Client: My target is a protein encoded by plasmid pRGI00071, from an uncultured bacterium. The site is a leucine-rich helix near its N-terminus, with the acidic loop that follows and some neighboring strand residues.

The target sequence is MNDSKDKLNSLINFLLALDEEEIFKEITFIDGAEGKYFVSNRGRVLSLTRNTPHILKPFICGNTGNNKGYEYVSICGKDRKINRLVALAFLPNPDGKPLVDHIDEDKHNNNLSNLQWLTPSENIRKHYRKAKQEE

My starting minibinder is PRTEILKEKLRLIRKIAGPADFADSVANHIRVATQRGYTEEAAIQAIVEVGWEGATEDERQFLLDSFRANGYDPDEAVAQL

Structure prediction before any mutation:
Amino acid sequence: MNDSKDKLNSLINFLLALDEEEIFKEITFIDGAEGKYFVSNRGRVLSLTRNTPHILKPFICGNTGNNKGYEYVSICGKDRKINRLVALAFLPNPDGKPLVDHIDEDKHNNNLSNLQWLTPSENIRKHYRKAKQEE
Amino acid sequence: PRTEILKEKLRLIRKIAGPADFADSVANHIRVATQRGYTEEAAIQAIVEVGWEGATEDERQFLLDSFRANGYDPDEAVAQL
């Protein structure tokens, strides 16, 4: 069997059969990830490090309070927050805001439409406003 | 629109595979695109448009030769560039 041709055919089948609105972008902001890892506007991470295209299975890292409930994948030996990968690949950040917020508060919802860059003060104000509305 | 979504996916395939392997696989690109409901004509158009982006003369000619070797006529799509 021609493994090189089979690998390309698997990639073609995978990418062209995707949901019409799902787009993958290369992860260029992690050293060693170029050409190997891609992230979608739906929060999926594609790895080309094996013979066939592979979607990495997210895991939950719940051992720190601020990171509780976030979805992660392992890239180049480190656990990476999926919301952050999506935002870095897709969302302009001209003001250099450090936080990636889930607009609907669902940390499993890493769709691009549910993500925004925030400052710590904006994040605090958002949670304060939300808490008052729910009272 | 559907055609722009197809082109984005083809651009990623071309980026990952390189222009030669992208071009050598035109029959498979067309087969999978038509399985997704694109017309053959729309698939050929999208592949030509993506294959032309930043391509050398040799890469473009190889793409055209690959279409023709697989029984497809890319000429109308090239005329629309």

Consultant: The binder meets that site mainly with its first two helices. All structures and outcomes here are computed rather than measured, with each effect inferred by comparing predicted interfaces.

Client: Each mutation is in the binder and is compared with the working design, the best so far. Does H29M give the target a stronger partner?

Consultant: Yes, a stronger one is predicted. Position 29, on helix 2, rests against target I12 as either histidine or methionine. A flexible, nonpolar side chain may suit that greasy spot, though the contacts alone don't explain the gain. H29M enters the working design.

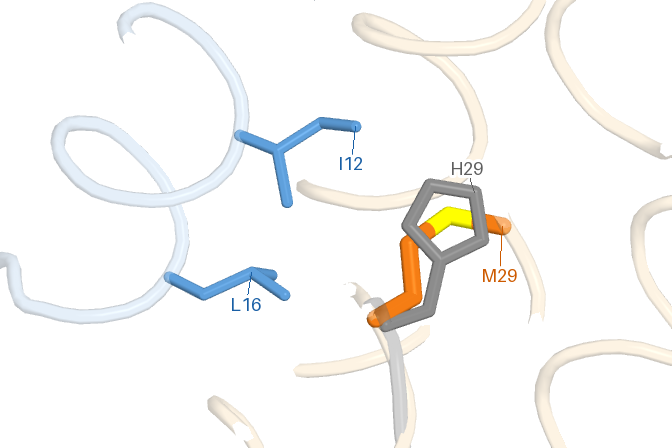
H29M beside target I12 and L16, with the old side chain in gray, the new one in orange and target residues in blue. Dashes in these pictures mark polar contacts in a single prediction; the description keeps to bonds found in a majority of the models.

Client: What does P19F+N28R do to binding?

Consultant: Nothing notable; predicted binding holds steady. On helix 2, arginine keeps the asparagine's hydrogen bond to target N9, adds one to target N13 and lies against target N9 and I12. Binder position 19 makes no lasting contact either way. The added contacts bring no net benefit, so neither mutation is kept.

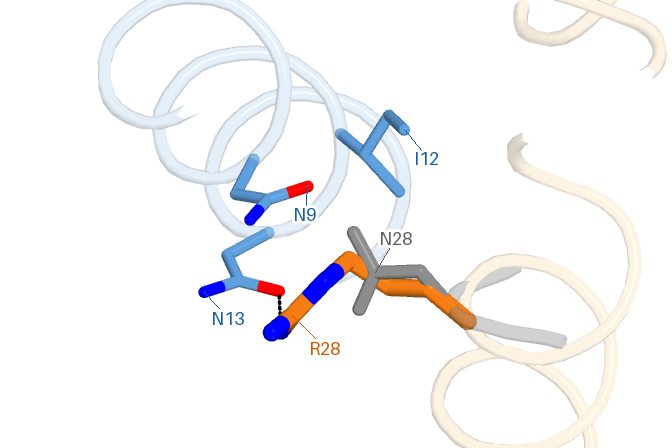
N28R with target N9, I12 and N13.

Client: Suppose K9F were present. Would this become a poorer binder?

Consultant: Yes, a far poorer one in the prediction. Binder K9, on helix 1, lies against target L16 and hydrogen-bonds to the backbone of target L18 and D19. With phenylalanine, the model cannot place the binder reliably. The ring has no donor for backbone oxygens, which may explain the loss. Lysine stays.

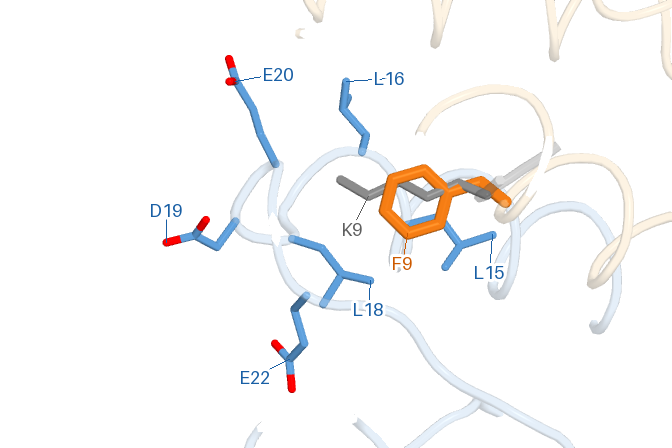
K9F with target L15, L16, L18, D19, E20 and E22.

Client: Which word fits the K9R+R36S candidate's binding, stronger or weaker?

Consultant: Stronger, as modelled. Arginine keeps the backbone hydrogen bonds to target L18 and D19, reaches the backbone of target E22 too, and lies against target L18. Its broad, positive tip plausibly suits this acidic loop. On helix 2, position 36 trades contact with target A17 for a serine hydrogen bond to the backbone of target L16. Both mutations are carried forward, and the credit can't be divided.

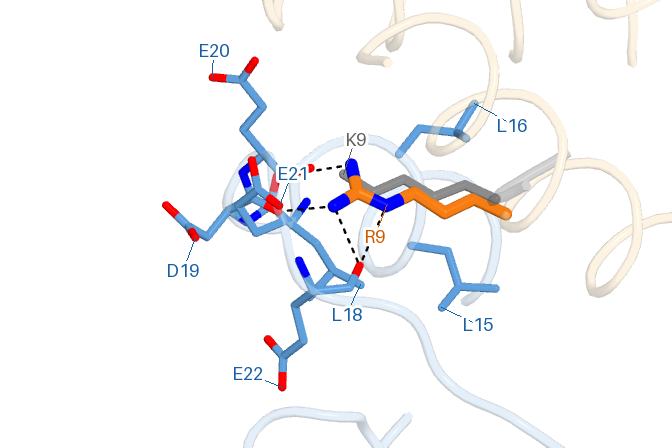
K9R with target L15, L16, L18, D19, E20, E21 and E22.

Client: Does N28H+M29Q make a stronger partner than the working design?

Consultant: No, an equivalent one is expected. Histidine shifts the hydrogen bond from target N9 to N13 and settles against target N9 and I12. Binder M29, which by now also reaches target L16, becomes a glutamine touching only target I12. The changes might offset each other, or both might matter little. Neither is adopted.

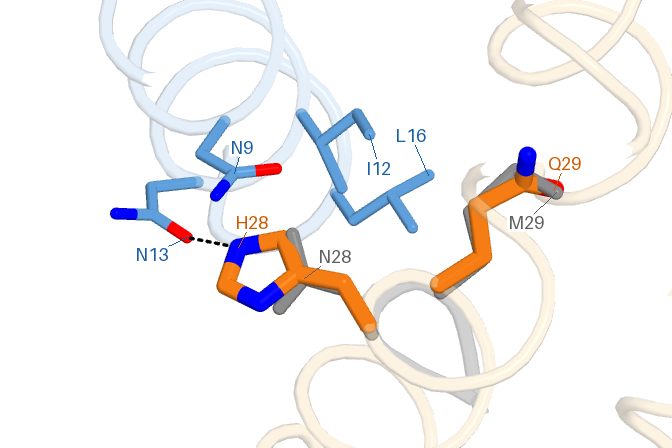
N28H and M29Q with target N9, I12, N13 and L16.

Client: How does N28E+W52F affect binding?

Consultant: It strengthens predicted binding, and both mutations join the working design. Glutamate gives up the hydrogen bond to target N9, accepts one from target N13 and rests against target N9 and I12. Binder position 52, on helix 3, has no stable target contact before or after, while binder R2 and I5 lose touch with target E20. Histidine made similar contacts at position 28 without a net gain, so contacts don't settle which mutation helps.

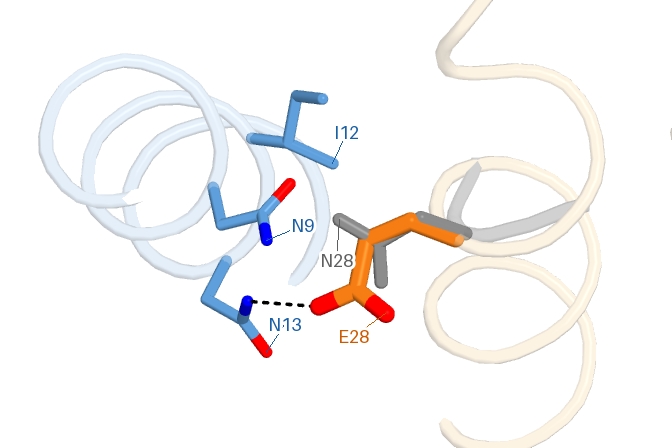
N28E with target N9, I12 and N13.

Client: With R2N, would the binder be poorer?

Consultant: No, it is predicted to be about as good. Binder R2, in the N-terminal loop, has already lost its salt bridge to target E20, and asparagine finds no regular partner either. There is apparently little to lose here, and the working design stands.

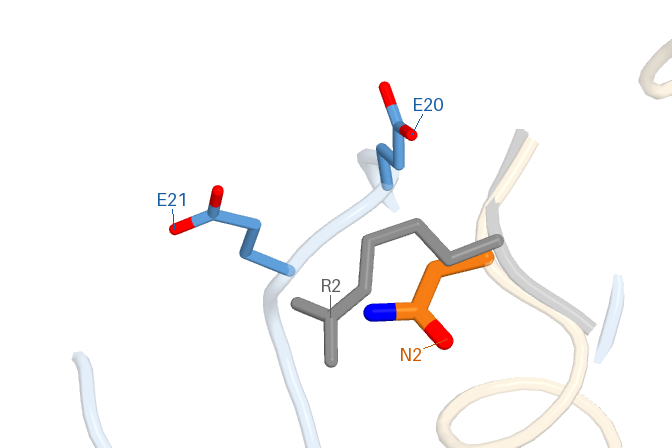
R2N with target E20 and E21.

Client: Is binding stronger or weaker with I30V?

Consultant: Neither; it is computed to be about equal. This helix 2 position has no persistent target contact with either residue, so trimming a methylene group probably goes unnoticed at the interface. Isoleucine remains.

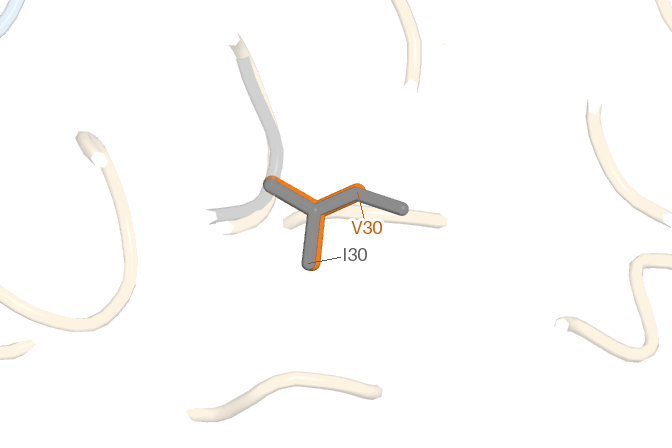
I30V, with no target residue close enough to be drawn.

Client: Would R9M give the target a stronger partner?

Consultant: No, a weaker one is predicted. Arginine lies against target L16 and L18 and hydrogen-bonds to the backbone of target L18 and E22. Methionine instead nestles against target L15, I23 and F24, without those bonds. Since this mutation comes alone, it suggests that nonpolar contact cannot replace the charged, hydrogen-bonding tip. Arginine stays.

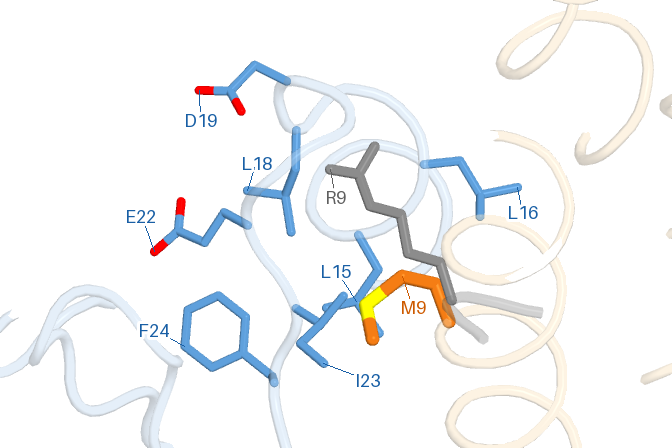
R9M with target L15, L16, L18, D19, E22, I23 and F24.

Client: What happens to binding with S36Q+D73T?

Consultant: It weakens in the prediction. Glutamine leans on target L16 and A17 but loses serine's hydrogen bond to the target backbone. Binder I5 also slips from target E21 and I23 toward E20, and binder M29 leaves target L16. Position 73, in a binder loop, makes no lasting contact either way. Serine may fit this edge better, but an indirect effect of D73T is possible. Both are dropped.

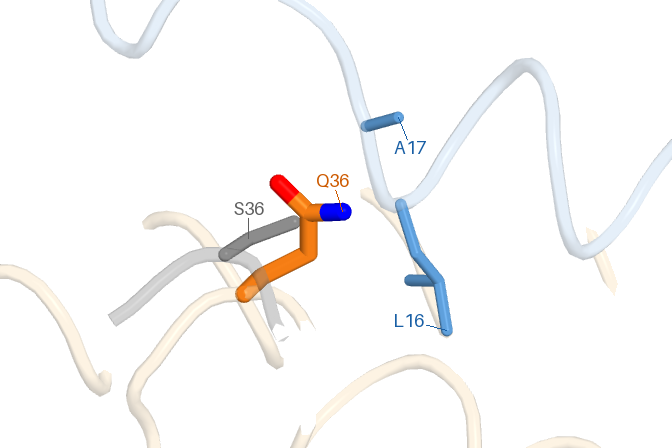
S36Q with target L16 and A17.

Client: Suppose the candidate carried R9N+E28R. Would it bind more poorly?

Consultant: Yes, poorer binding is expected. Asparagine retains a hydrogen bond to the backbone of target E22 but loses contact with target L16 and L18. Arginine at 28 keeps glutamate's contacts and adds a hydrogen bond to target N9. The short, neutral residue at binder position 9 is a plausible cause, although the charge reversal at 28 could contribute. Neither is kept.

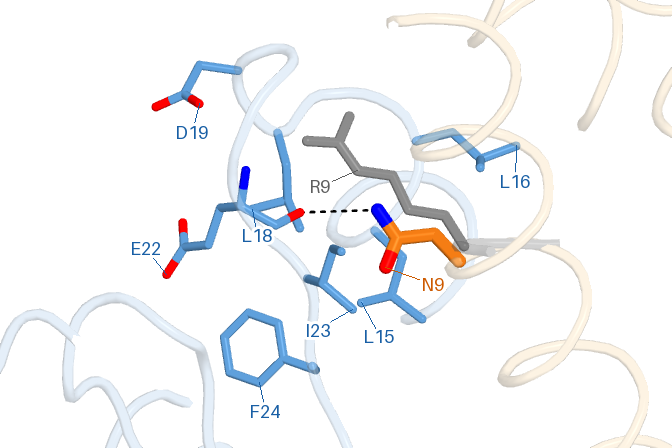
R9N with target L15, L16, L18, D19, E22, I23 and F24.

Client: Stronger or weaker for R9I+V32A?

Consultant: Much weaker, as modelled. Isoleucine touches target L15 and L16 but cannot make arginine's hydrogen bonds to the loop. On helix 2, alanine still meets target N13 and L16, with less surface to offer than valine. The loss fits the other replacements of binder R9, though V32A may add to it. The working design is unchanged.

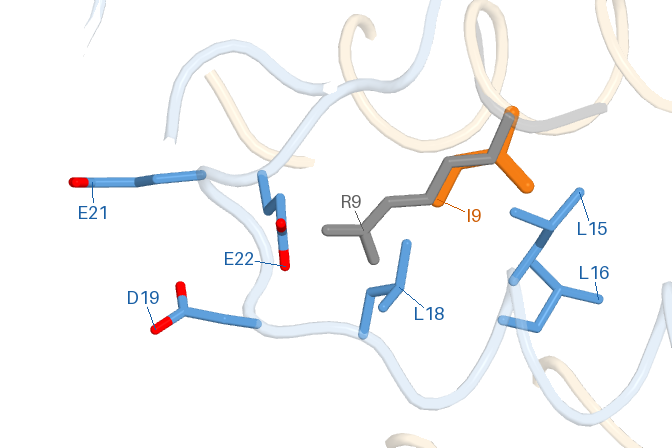
R9I with target L15, L16, L18, D19, E21 and E22.

Client: Does I16D make a stronger partner for the target?

Consultant: No, a far weaker one is predicted. Binder I16, on helix 1, fits against target L11, F38 and L48, whereas aspartate reaches only target L11. Binder L12 also loses target F24. Placing a charge in this hydrophobic patch probably costs both close contact and favorable interactions with water. Isoleucine is retained.

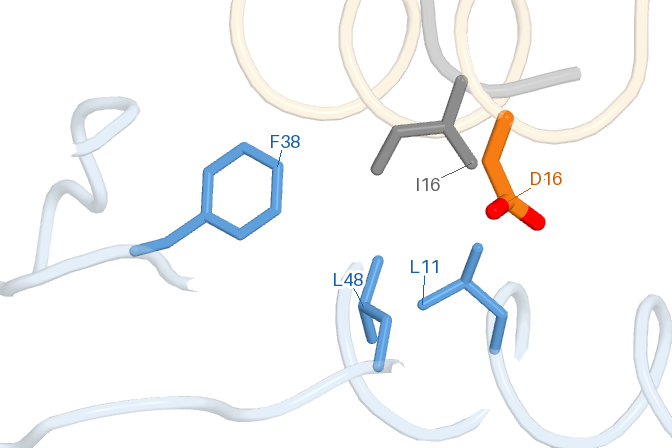
I16D with target L11, F38 and L48.

Client: What does R9F+D24G do to binding?

Consultant: It sharply weakens predicted binding. Phenylalanine still lies against target L16 and L18, but the hydrogen bonds to the loop are gone. Binder position 24 loses its backbone hydrogen bond to target K5 and only grazes that residue; glycine may also loosen helix 2. Phenylalanine at position 9 was already damaging alone, so glycine's share is uncertain. Neither goes forward.

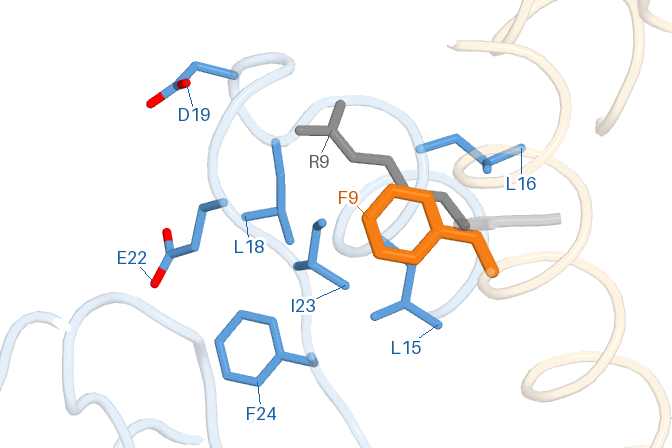
R9F with target L15, L16, L18, D19, E22, I23 and F24.

Client: If R9I+S25I were present, would the binder be poorer?

Consultant: Yes, far poorer by prediction. No dependable bound arrangement emerges, so there are no new contacts to describe. The mutations remove the side chains that hydrogen-bond to the target loop and, from helix 2, to target K5. Losing both attachments could explain the result, but their separate costs are unknown. Both are set aside.

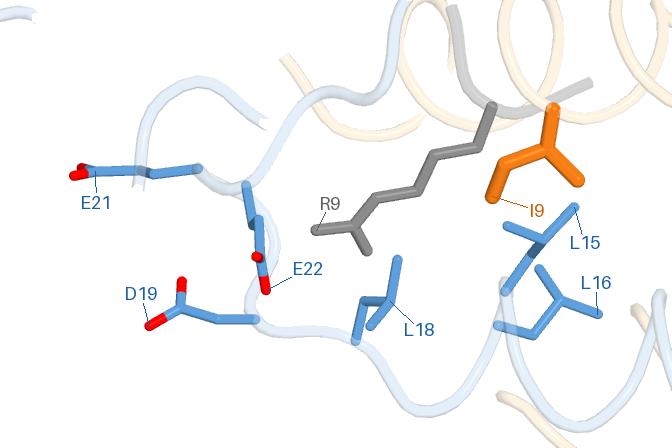
R9I with target L15, L16, L18, D19, E21 and E22.

Client: Pick the word for the M29L candidate's binding: stronger or weaker?

Consultant: Neither; the prediction is about equal. Leucine keeps methionine's contact with target I12 but not with target L16. That suggests some freedom of shape here, with the extra reach counting for little. Methionine stays.

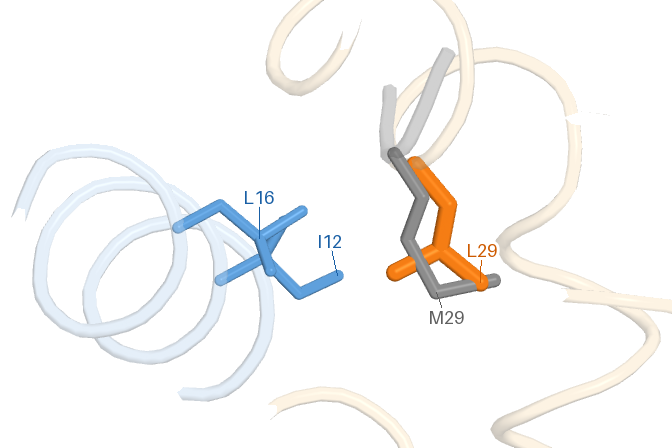
M29L with target I12 and L16.

Client: Does the target get a stronger partner with D21E?

Consultant: No, an equivalent one is expected. The aspartate on binder helix 2 only brushes target L8, and the longer glutamate brushes target S4 as well. Such glancing contacts seem to add little, so the mutation isn't kept.

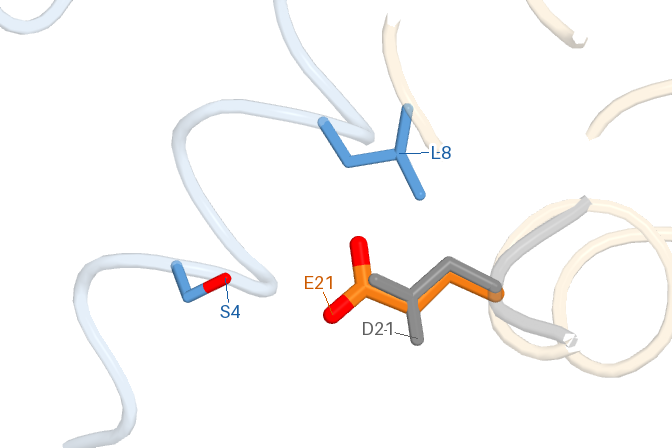
D21E with target S4 and L8.

Client: Which design comes out best overall?

Consultant: The one carrying K9R+N28E+M29 from the earlier H29M, together with R36S+W52F. It is predicted to bind far better than the starting design, and its interface is modelled with confidence.

Its sequence is PRTEILKERLRLIRKIAGPADFADSVAEMIRVATQSGYTEEAAIQAIVEVGFEGATEDERQFLLDSFRANGYDPDEAVAQL

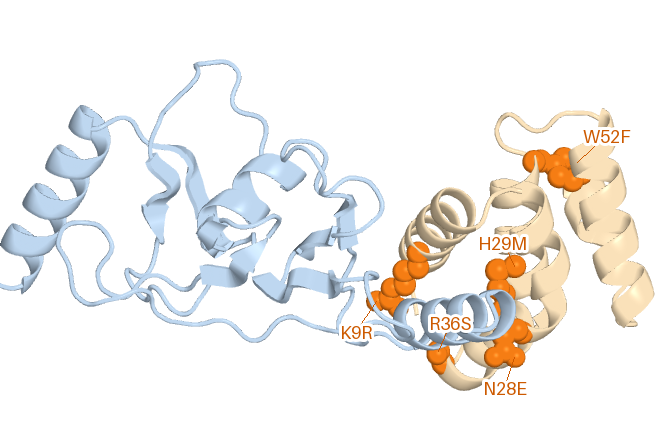
The whole final complex, with the target in pale blue, the binder in pale orange and the side chains that differ from the start as orange spheres.

Client: So what does this target want from a binder?

Consultant: The predictions favor a hydrophobic core with hydrogen bonds around it. On helix 1, they favor a long, positive side chain at binder position 9, with arginine in the best design, to engage the backbone at target L18 and E22. They also favor a nonpolar residue at binder position 16, against target L11, F38 and L48. Binder L12 and I13 extend that core and binder K15 pairs with target E26, though these three are never varied.

On helix 2, the predictions favor methionine or leucine at binder position 29, against target I12. The best design also has binder E28 bonding to target N13, binder S36 bonding to the backbone of target L16, binder V32 against target N13 and L16, and binder D24 and S25 holding target K5. The evidence for these is softer, because each changes only alongside another mutation. Binder positions 2, 21 and 30 tolerate the substitutions tried.

Above all, the predictions favor avoiding nonpolar or short, neutral side chains at binder position 9, and keeping an acidic side chain out of the hydrophobic patch at binder position 16.